# Designing a nanobody against a glutaredoxin domain-containing protein

Target sequence: MTKPIKVKMFTKTVCPTCKIAKHQLSFLPVDVDIEEINIETSDEIFTATVIDTDFGGHKSKDFNAQDYLTDVLESMSTPTFEFESGRIVRGFEMGEIAEELGL

Starting nanobody, numbered sequentially along the chain: QVQLVQSGGGLVQAGGSLRLSCAASVRHIQFGVMGWYRQAPGKQRELVADISSRGSTNYADSGKGRFTISRDNAKNTVYLQMNRLKPEDTAVYYCHAVPAGVWATPAWGQGTQVTVSS

The predicted pose of the binder on its target:
Amino acid sequence: MTKPIKVKMFTKTVCPTCKIAKHQLSFLPVDVDIEEINIETSDEIFTATVIDTDFGGHKSKDFNAQDYLTDVLESMSTPTFEFESGRIVRGFEMGEIAEELGL
Amino acid sequence: QVQLVQSGGGLVQAGGSLRLSCAASVRHIQFGVMGWYRQAPGKQRELVADISSRGSTNYADSGKGRFTISRDNAKNTVYLQMNRLKPEDTAVYYCHAVPAGVWATPAWGQGTQVTVSS
């Protein structure tokens, strides 16, 4: 048995491409577990590693969903996909997604 | 597993220069932070410099003004330019990278020896 491949999918309230993406991904021969995060309505806090300019090295910093998308994932697009592997796909780029999924 | 492959290093006379390079084995992983650490015999590993994906840098005092960190995001490669090297810079240098996002697992390079002779 293989576990579903986990992916965070960053969306916004009006996002026709997001609907298309979810539909097309559901037909793939690989189980994908999509956690949808609406950047406009989510109250989830994302903790990411940033440079610690005061003490050197790294520190954790909290981000709301909007700032996480723009500042950590460096994306101006919805949908944006963050895979458990650390791969980030900006926009609905099926070629990149298929590559990540081994298709 | 992401692998970081280092190159550069070697033996150089005091006052000389070296450039270290470190490339990720895959190009599609986004790294939020890349950097360099060093470890001299009998000492703890210490930060030398790090750099964010957007170019913000942080330097340890020991190399400040002599060392320059840079990165090429398209190649997932980080560089350390070391100028005016001193015998005290002799150490094994390790590159370090942290993937962006909440699933970050840091990766380390294999290490490269830098030896500065007087």

All structures and outcomes here are computed, with each effect judged from a modelled interface rather than measured.

## Mutant 1

Problem: Would H28E with I29Q be a predicted step backward for this binder?

Solution: Yes, predicted binding worsens. In the parent sequence, both CDR1 residues lie against target R87, and I29 also meets G86. The mutant has no reliable pose, so a possible attraction between E28 and the arginine goes unconfirmed. Neither change is kept.

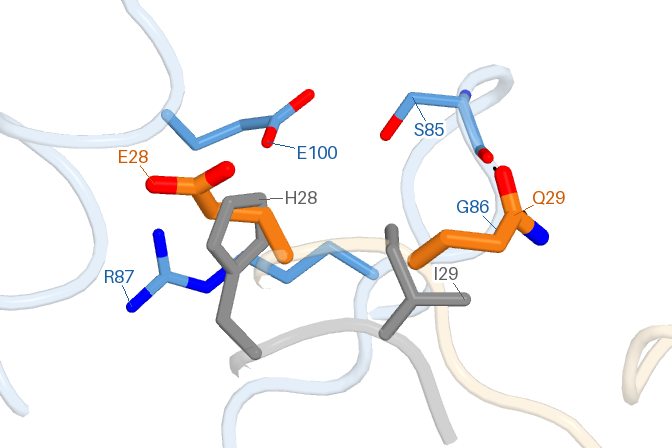
H28E and I29Q near target G86 and R87, with old side chains gray, new ones orange and target residues blue. In every panel, a dashed line is a polar contact in that particular model; only those that persist from model to model count as bonds in the text.

## Mutant 2

Problem: Are S56N and V102I likely to harm binding?

Solution: Yes, they are predicted to be harmful, and both are dropped. Binder S56 only grazes target I51, but V102 in CDR3 nestles against target K8, F46 and Y68, with backbone hydrogen bonds to Y68 and E82. Even an extra methylene may crowd this site, though the mutant cannot be placed with confidence.

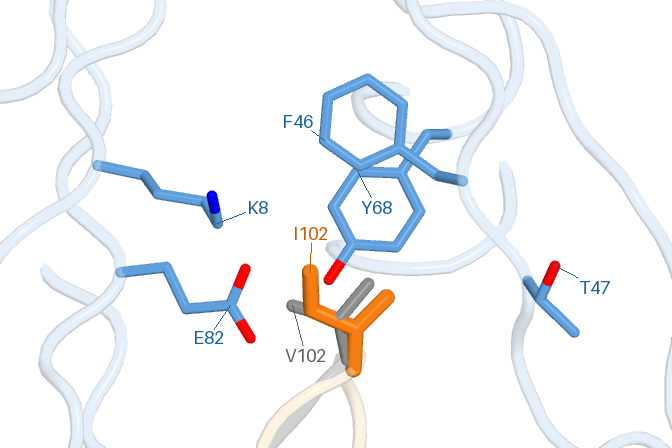
V102I beside target K8, F46, Y68 and E82.

## Mutant 3

Problem: Is V33S with R54H predicted to be beneficial, detrimental or neutral?

Solution: Detrimental, so the parent sequence stays. Binder V33 covers target V50, I51 and H58, while R54 in CDR2 touches E74 and hydrogen-bonds to the T70 backbone. Serine offers less nonpolar surface and histidine less reach. Either could explain why the pose becomes uncertain.

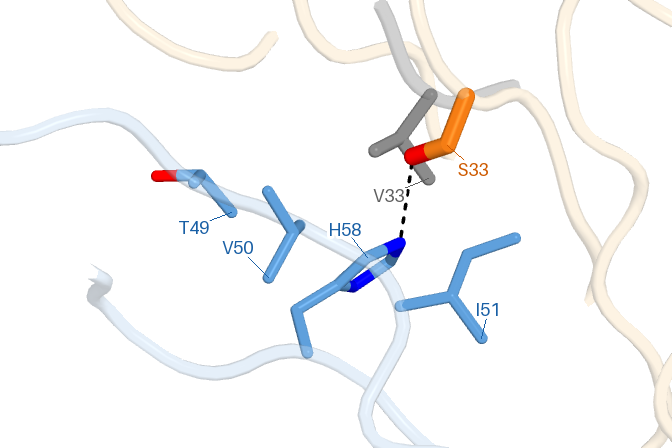
V33S beside target T49, V50, I51 and H58.

## Mutant 4

Problem: True or false: H28R with H96A strengthens predicted binding.

Solution: False; modelled binding gets weaker, and the pair is discarded. Binder H28 rests against target R87, and H96 in CDR3 brushes H58. An arginine at 28 could repel R87, but no dependable complex emerges to show it.

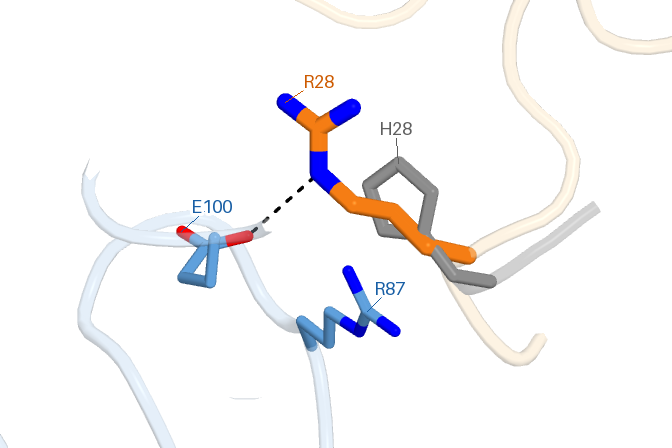
H28R near target R87 and E100.

## Mutant 5

Problem: What is the expected net effect of V102W and W103R?

Solution: A net loss in predicted binding, so neither is retained. Beside the binder's V102, the broad ring of W103 spans the target strand residues K6, V7, K8, E82 and F83, along with E84. Moving the bulk one position earlier plausibly spoils that fit, and the model settles on no clear arrangement.

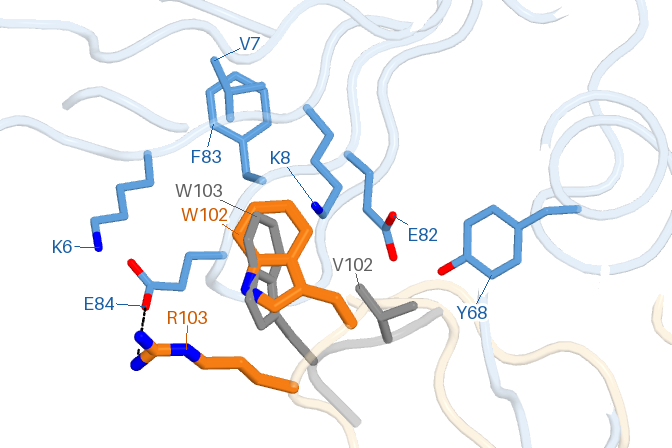
V102W and W103R near target K6 to K8, Y68 and E82 to E84.

## Mutant 6

Problem: Would Q30E with D50S set predicted binding back?

Solution: Yes, it worsens, and the parent sequence stands. Binder Q30 touches target I88, and D50 touches I51. A new charge beside nonpolar I88 may be costly, but the mutant's placement is too doubtful to assign blame.

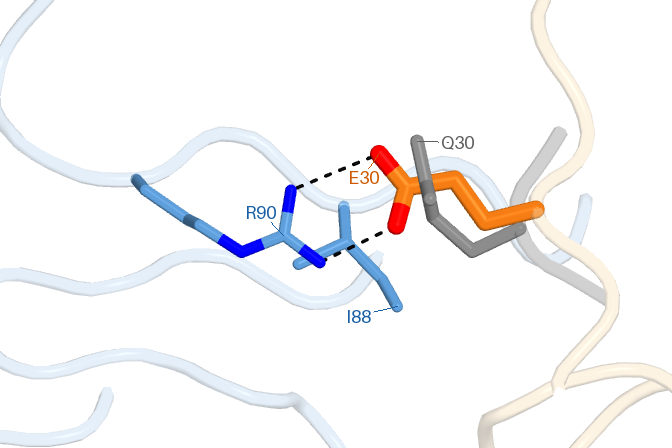
Q30E near target I88 and R90.

## Mutant 7

Problem: Are I29M and D50E expected to hurt binding?

Solution: Yes, they are likely harmful, and both are set aside. Binder I29 meets target G86 and R87, and D50 meets I51. Both replacements are longer and more flexible, and glutamate keeps a charge next to a nonpolar side chain. No trustworthy pose shows which matters.

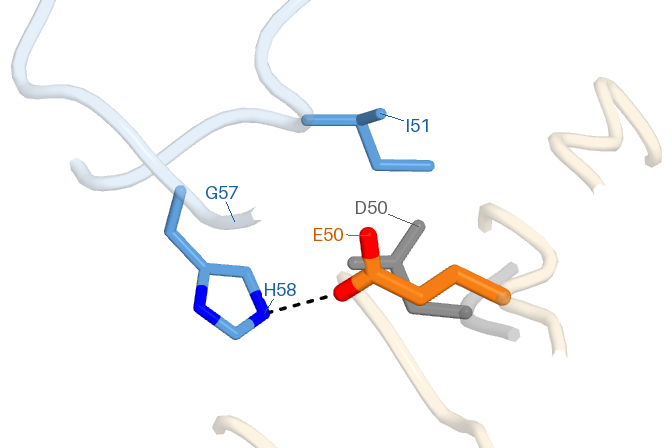
D50E near target I51, G57 and H58.

## Mutant 8

Problem: Which label fits the prediction for D50R with W103Q: beneficial, detrimental or neutral?

Solution: Detrimental, and neither is carried forward. Binder position 50 remains charged beside target I51, while 103 gives up the ring that covers K6 to K8 and E82 to E84. Glutamine probably cannot replace that surface, though the mutant's docking is unresolved.

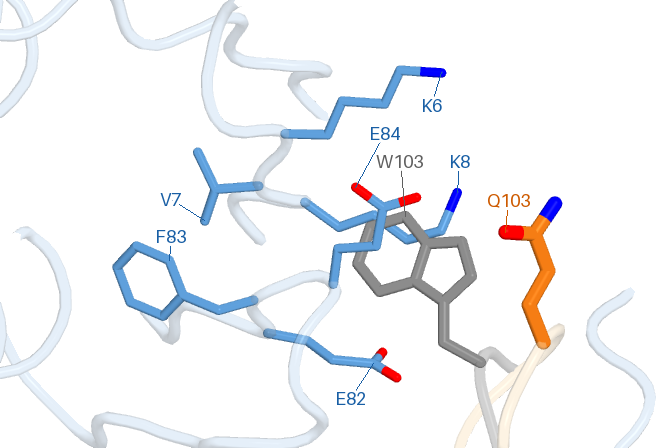
W103Q near target K6 to K8 and E82 to E84, with the mutant laid onto the parent sequence's pose.

## Mutant 9

Problem: True or false: I29V with Q30F improves modelled binding.

Solution: True, predicted binding improves greatly, and this becomes the parent sequence. Where binder Q30 touched only target I88, F30 reaches L73, E74 and I88, and forms a backbone-to-backbone hydrogen bond with G86. V29 keeps G86 but releases R87, and binder H96 settles against target H58. The ring seems to suit the nonpolar patch between helix and strand, although the two changes share the credit.

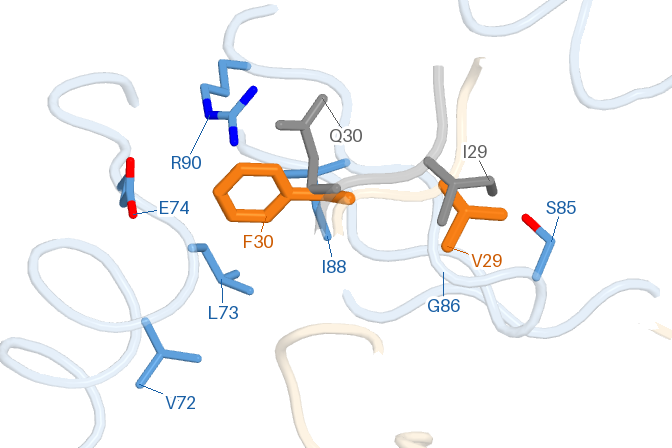
I29V and Q30F near target L73, E74, G86 and I88.

## Mutant 10

Problem: What net effect is predicted for H28Y and V102F?

Solution: A large loss, so both are rejected. Binder Y28 still touches target R87 but lacks the hydrogen bond that H28 now makes to E99. F102 retains K8 and the backbone hydrogen bonds, yet no longer fits against F46 and Y68, and neighbouring W103 loses target V7. The larger ring may push the CDR3 tip out of place.

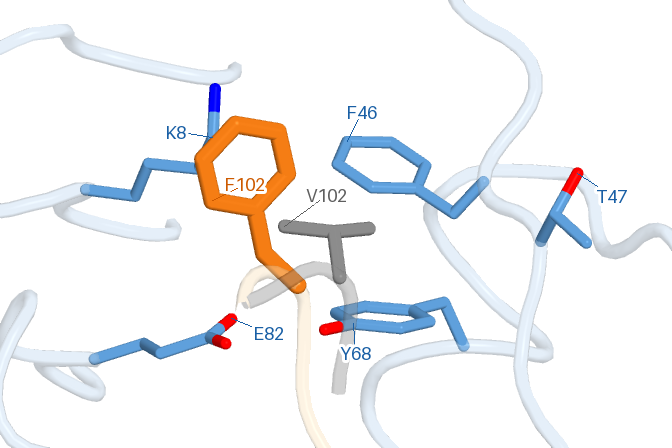
V102F beside target K8, F46, Y68 and E82.

## Mutant 11

Problem: Would F30Q with W103F be a step backward in the prediction?

Solution: Yes, a large one, and the parent sequence is unchanged. The binder loses the ring that meets target L73 and I88, and carries a smaller one over K6 to K8 and E82 to E84. No convincing pose remains, perhaps because both aromatic anchors are disturbed together.

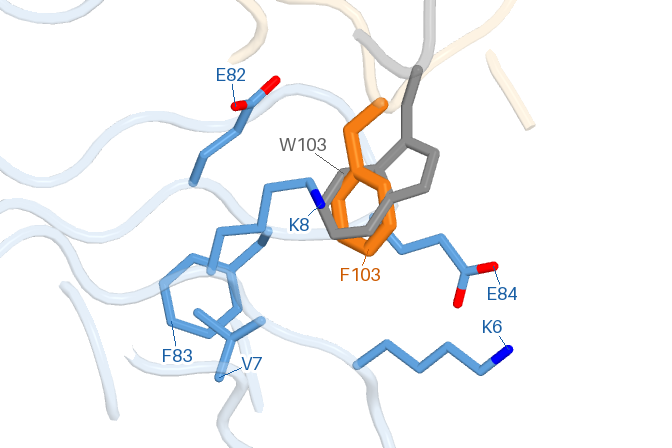
W103F near target K6 to K8 and E82 to E84.

## Mutant 12

Problem: Are S53E and V98I likely to damage binding?

Solution: Yes, severely in the prediction, so neither stays. Binder S53 hydrogen-bonds to target E74, and V98 sits against T49. Glutamate at 53 would bring two acids together, while isoleucine adds bulk. Repulsion is plausible, but the modelled complex is too uncertain to confirm it.

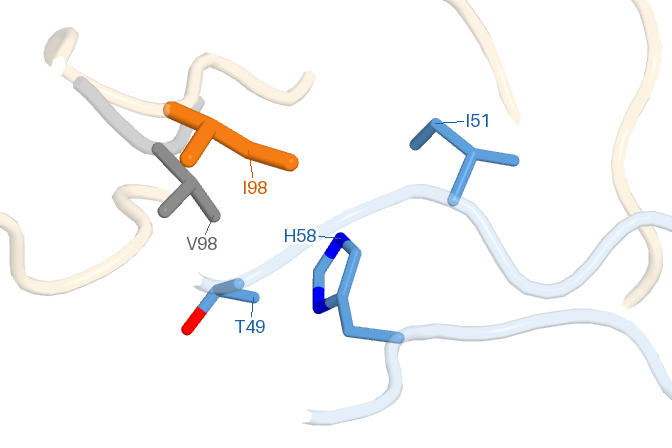
V98I near target T49, I51 and H58.

## Mutant 13

Problem: Do R54H and V102H come out as beneficial, detrimental or neutral in the model?

Solution: Detrimental, and both are left behind. Binder H54 hydrogen-bonds to target E74 but loses arginine's salt bridge there and its bond to the T70 backbone. H102 gains a hydrogen bond to target Y68 while losing its snug contact with that residue and the backbone bond to E82. The new bonds apparently fail to repay the losses.

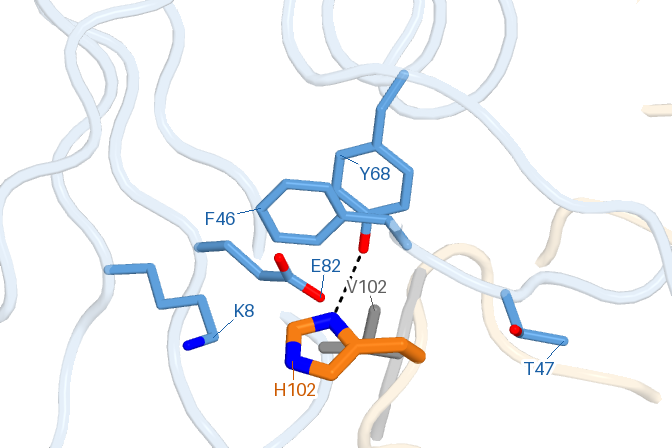
V102H beside target K8, F46, Y68 and E82.

## Mutant 14

Problem: True or false: D50L with P106E strengthens expected binding.

Solution: True, predicted binding improves, giving a new parent sequence. Binder L50 touches target I51 and G57 just as aspartate did, and E106 lightly meets H58, whereas proline had no consistent partner. The contacts alone explain little. Leucine may help by replacing a charge beside I51 with a nonpolar group of similar size.

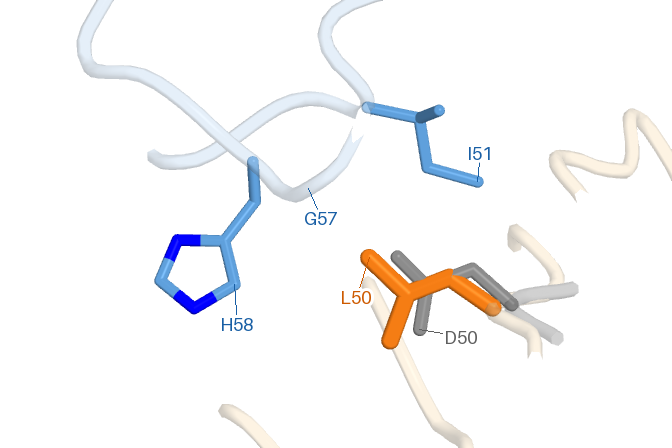
D50L near target I51, G57 and H58.

## Mutant 15

Problem: What is the computed net effect of F30R and V33L?

Solution: A large loss in predicted binding, so both are dropped. Binder R30 gives up the contacts with target L73, E74 and I88 and the G86 hydrogen bond, and brings its positive charge close to R90. L33 keeps T49, V50 and I51 and adds H58. Position 30 looks the likelier cause, though it is not tested alone.

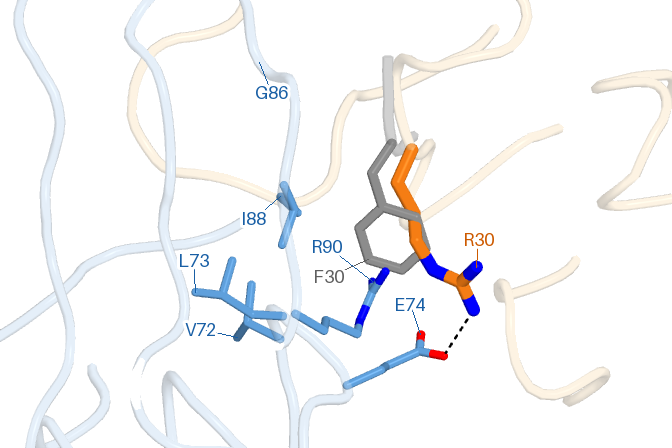
F30R near target L73, E74, I88 and R90.

## Mutant 16

Problem: Would L50W with R54V move predicted binding backward?

Solution: Yes, sharply, and the parent sequence holds. Tryptophan may be too large for the space binder L50 fills by target I51 and G57, and valine cannot form R54's salt bridge to target E74. The model finds no credible way to seat this mutant.

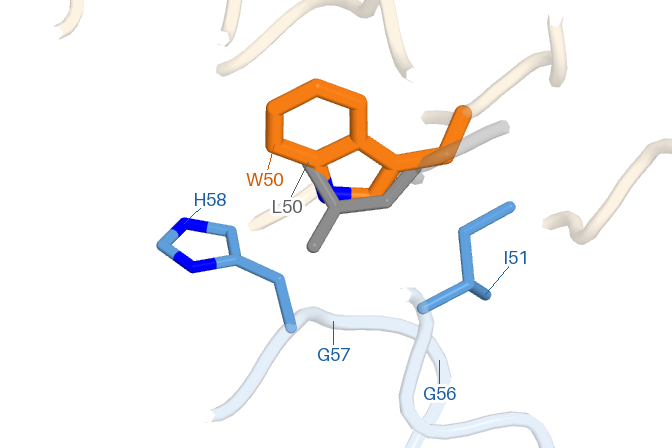
L50W near target I51, G56, G57 and H58.

## Mutant 17

Problem: Are H96L and T105K likely to be harmful to binding?

Solution: No, they are predicted to be beneficial, and both are kept. Binder L96 lies against target H58 as histidine did, and position 105 has no lasting contact before or after. Around them, the binder's framework residue Y37 now touches and hydrogen-bonds to H58, and E106 hydrogen-bonds to it too. Leucine may let these neighbours close in, but a role for K105 cannot be excluded.

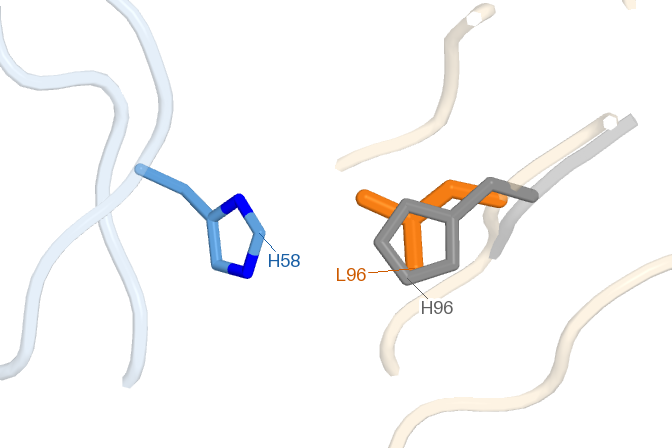
H96L beside target H58.

## What the predictions favor

Mutant 17 is the best design overall, carrying I29V, Q30F, D50L, H96L, T105K and P106E. Its modelled interface is confident, and its predicted binding is far better than at the start.

Final sequence: QVQLVQSGGGLVQAGGSLRLSCAASVRHVFFGVMGWYRQAPGKQRELVALISSRGSTNYADSGKGRFTISRDNAKNTVYLQMNRLKPEDTAVYYCLAVPAGVWAKEAWGQGTQVTVSS

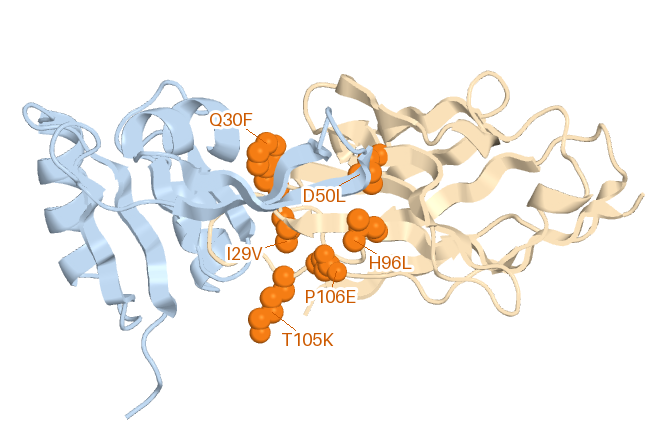
The whole final complex, with the target pale blue, the binder pale orange and side chains that differ from the start as orange spheres.

Every mutant pairs two changes, so preferences at single positions are inferences. The predictions favor two aromatic anchors on the binder: F30 against target L73 and I88, supported by V29, and W103 across K6 to K8 and E82 to E84. A compact V102 suits the site by target K8 and Y68, where its backbone bonds to Y68 and E82.

Modest nonpolar side chains at binder 33, 50, 96 and 98 suit the target strands bearing T49, I51 and H58. Polar partners complete the interface: binder H28 for target E99, S53 and R54 for E74, and Y37 and E106 for H58.

The predictions argue against a charge at binder 30 or 50, tryptophan at 50, an acid facing target E74, anything larger than valine at 102, and replacing R54 or W103.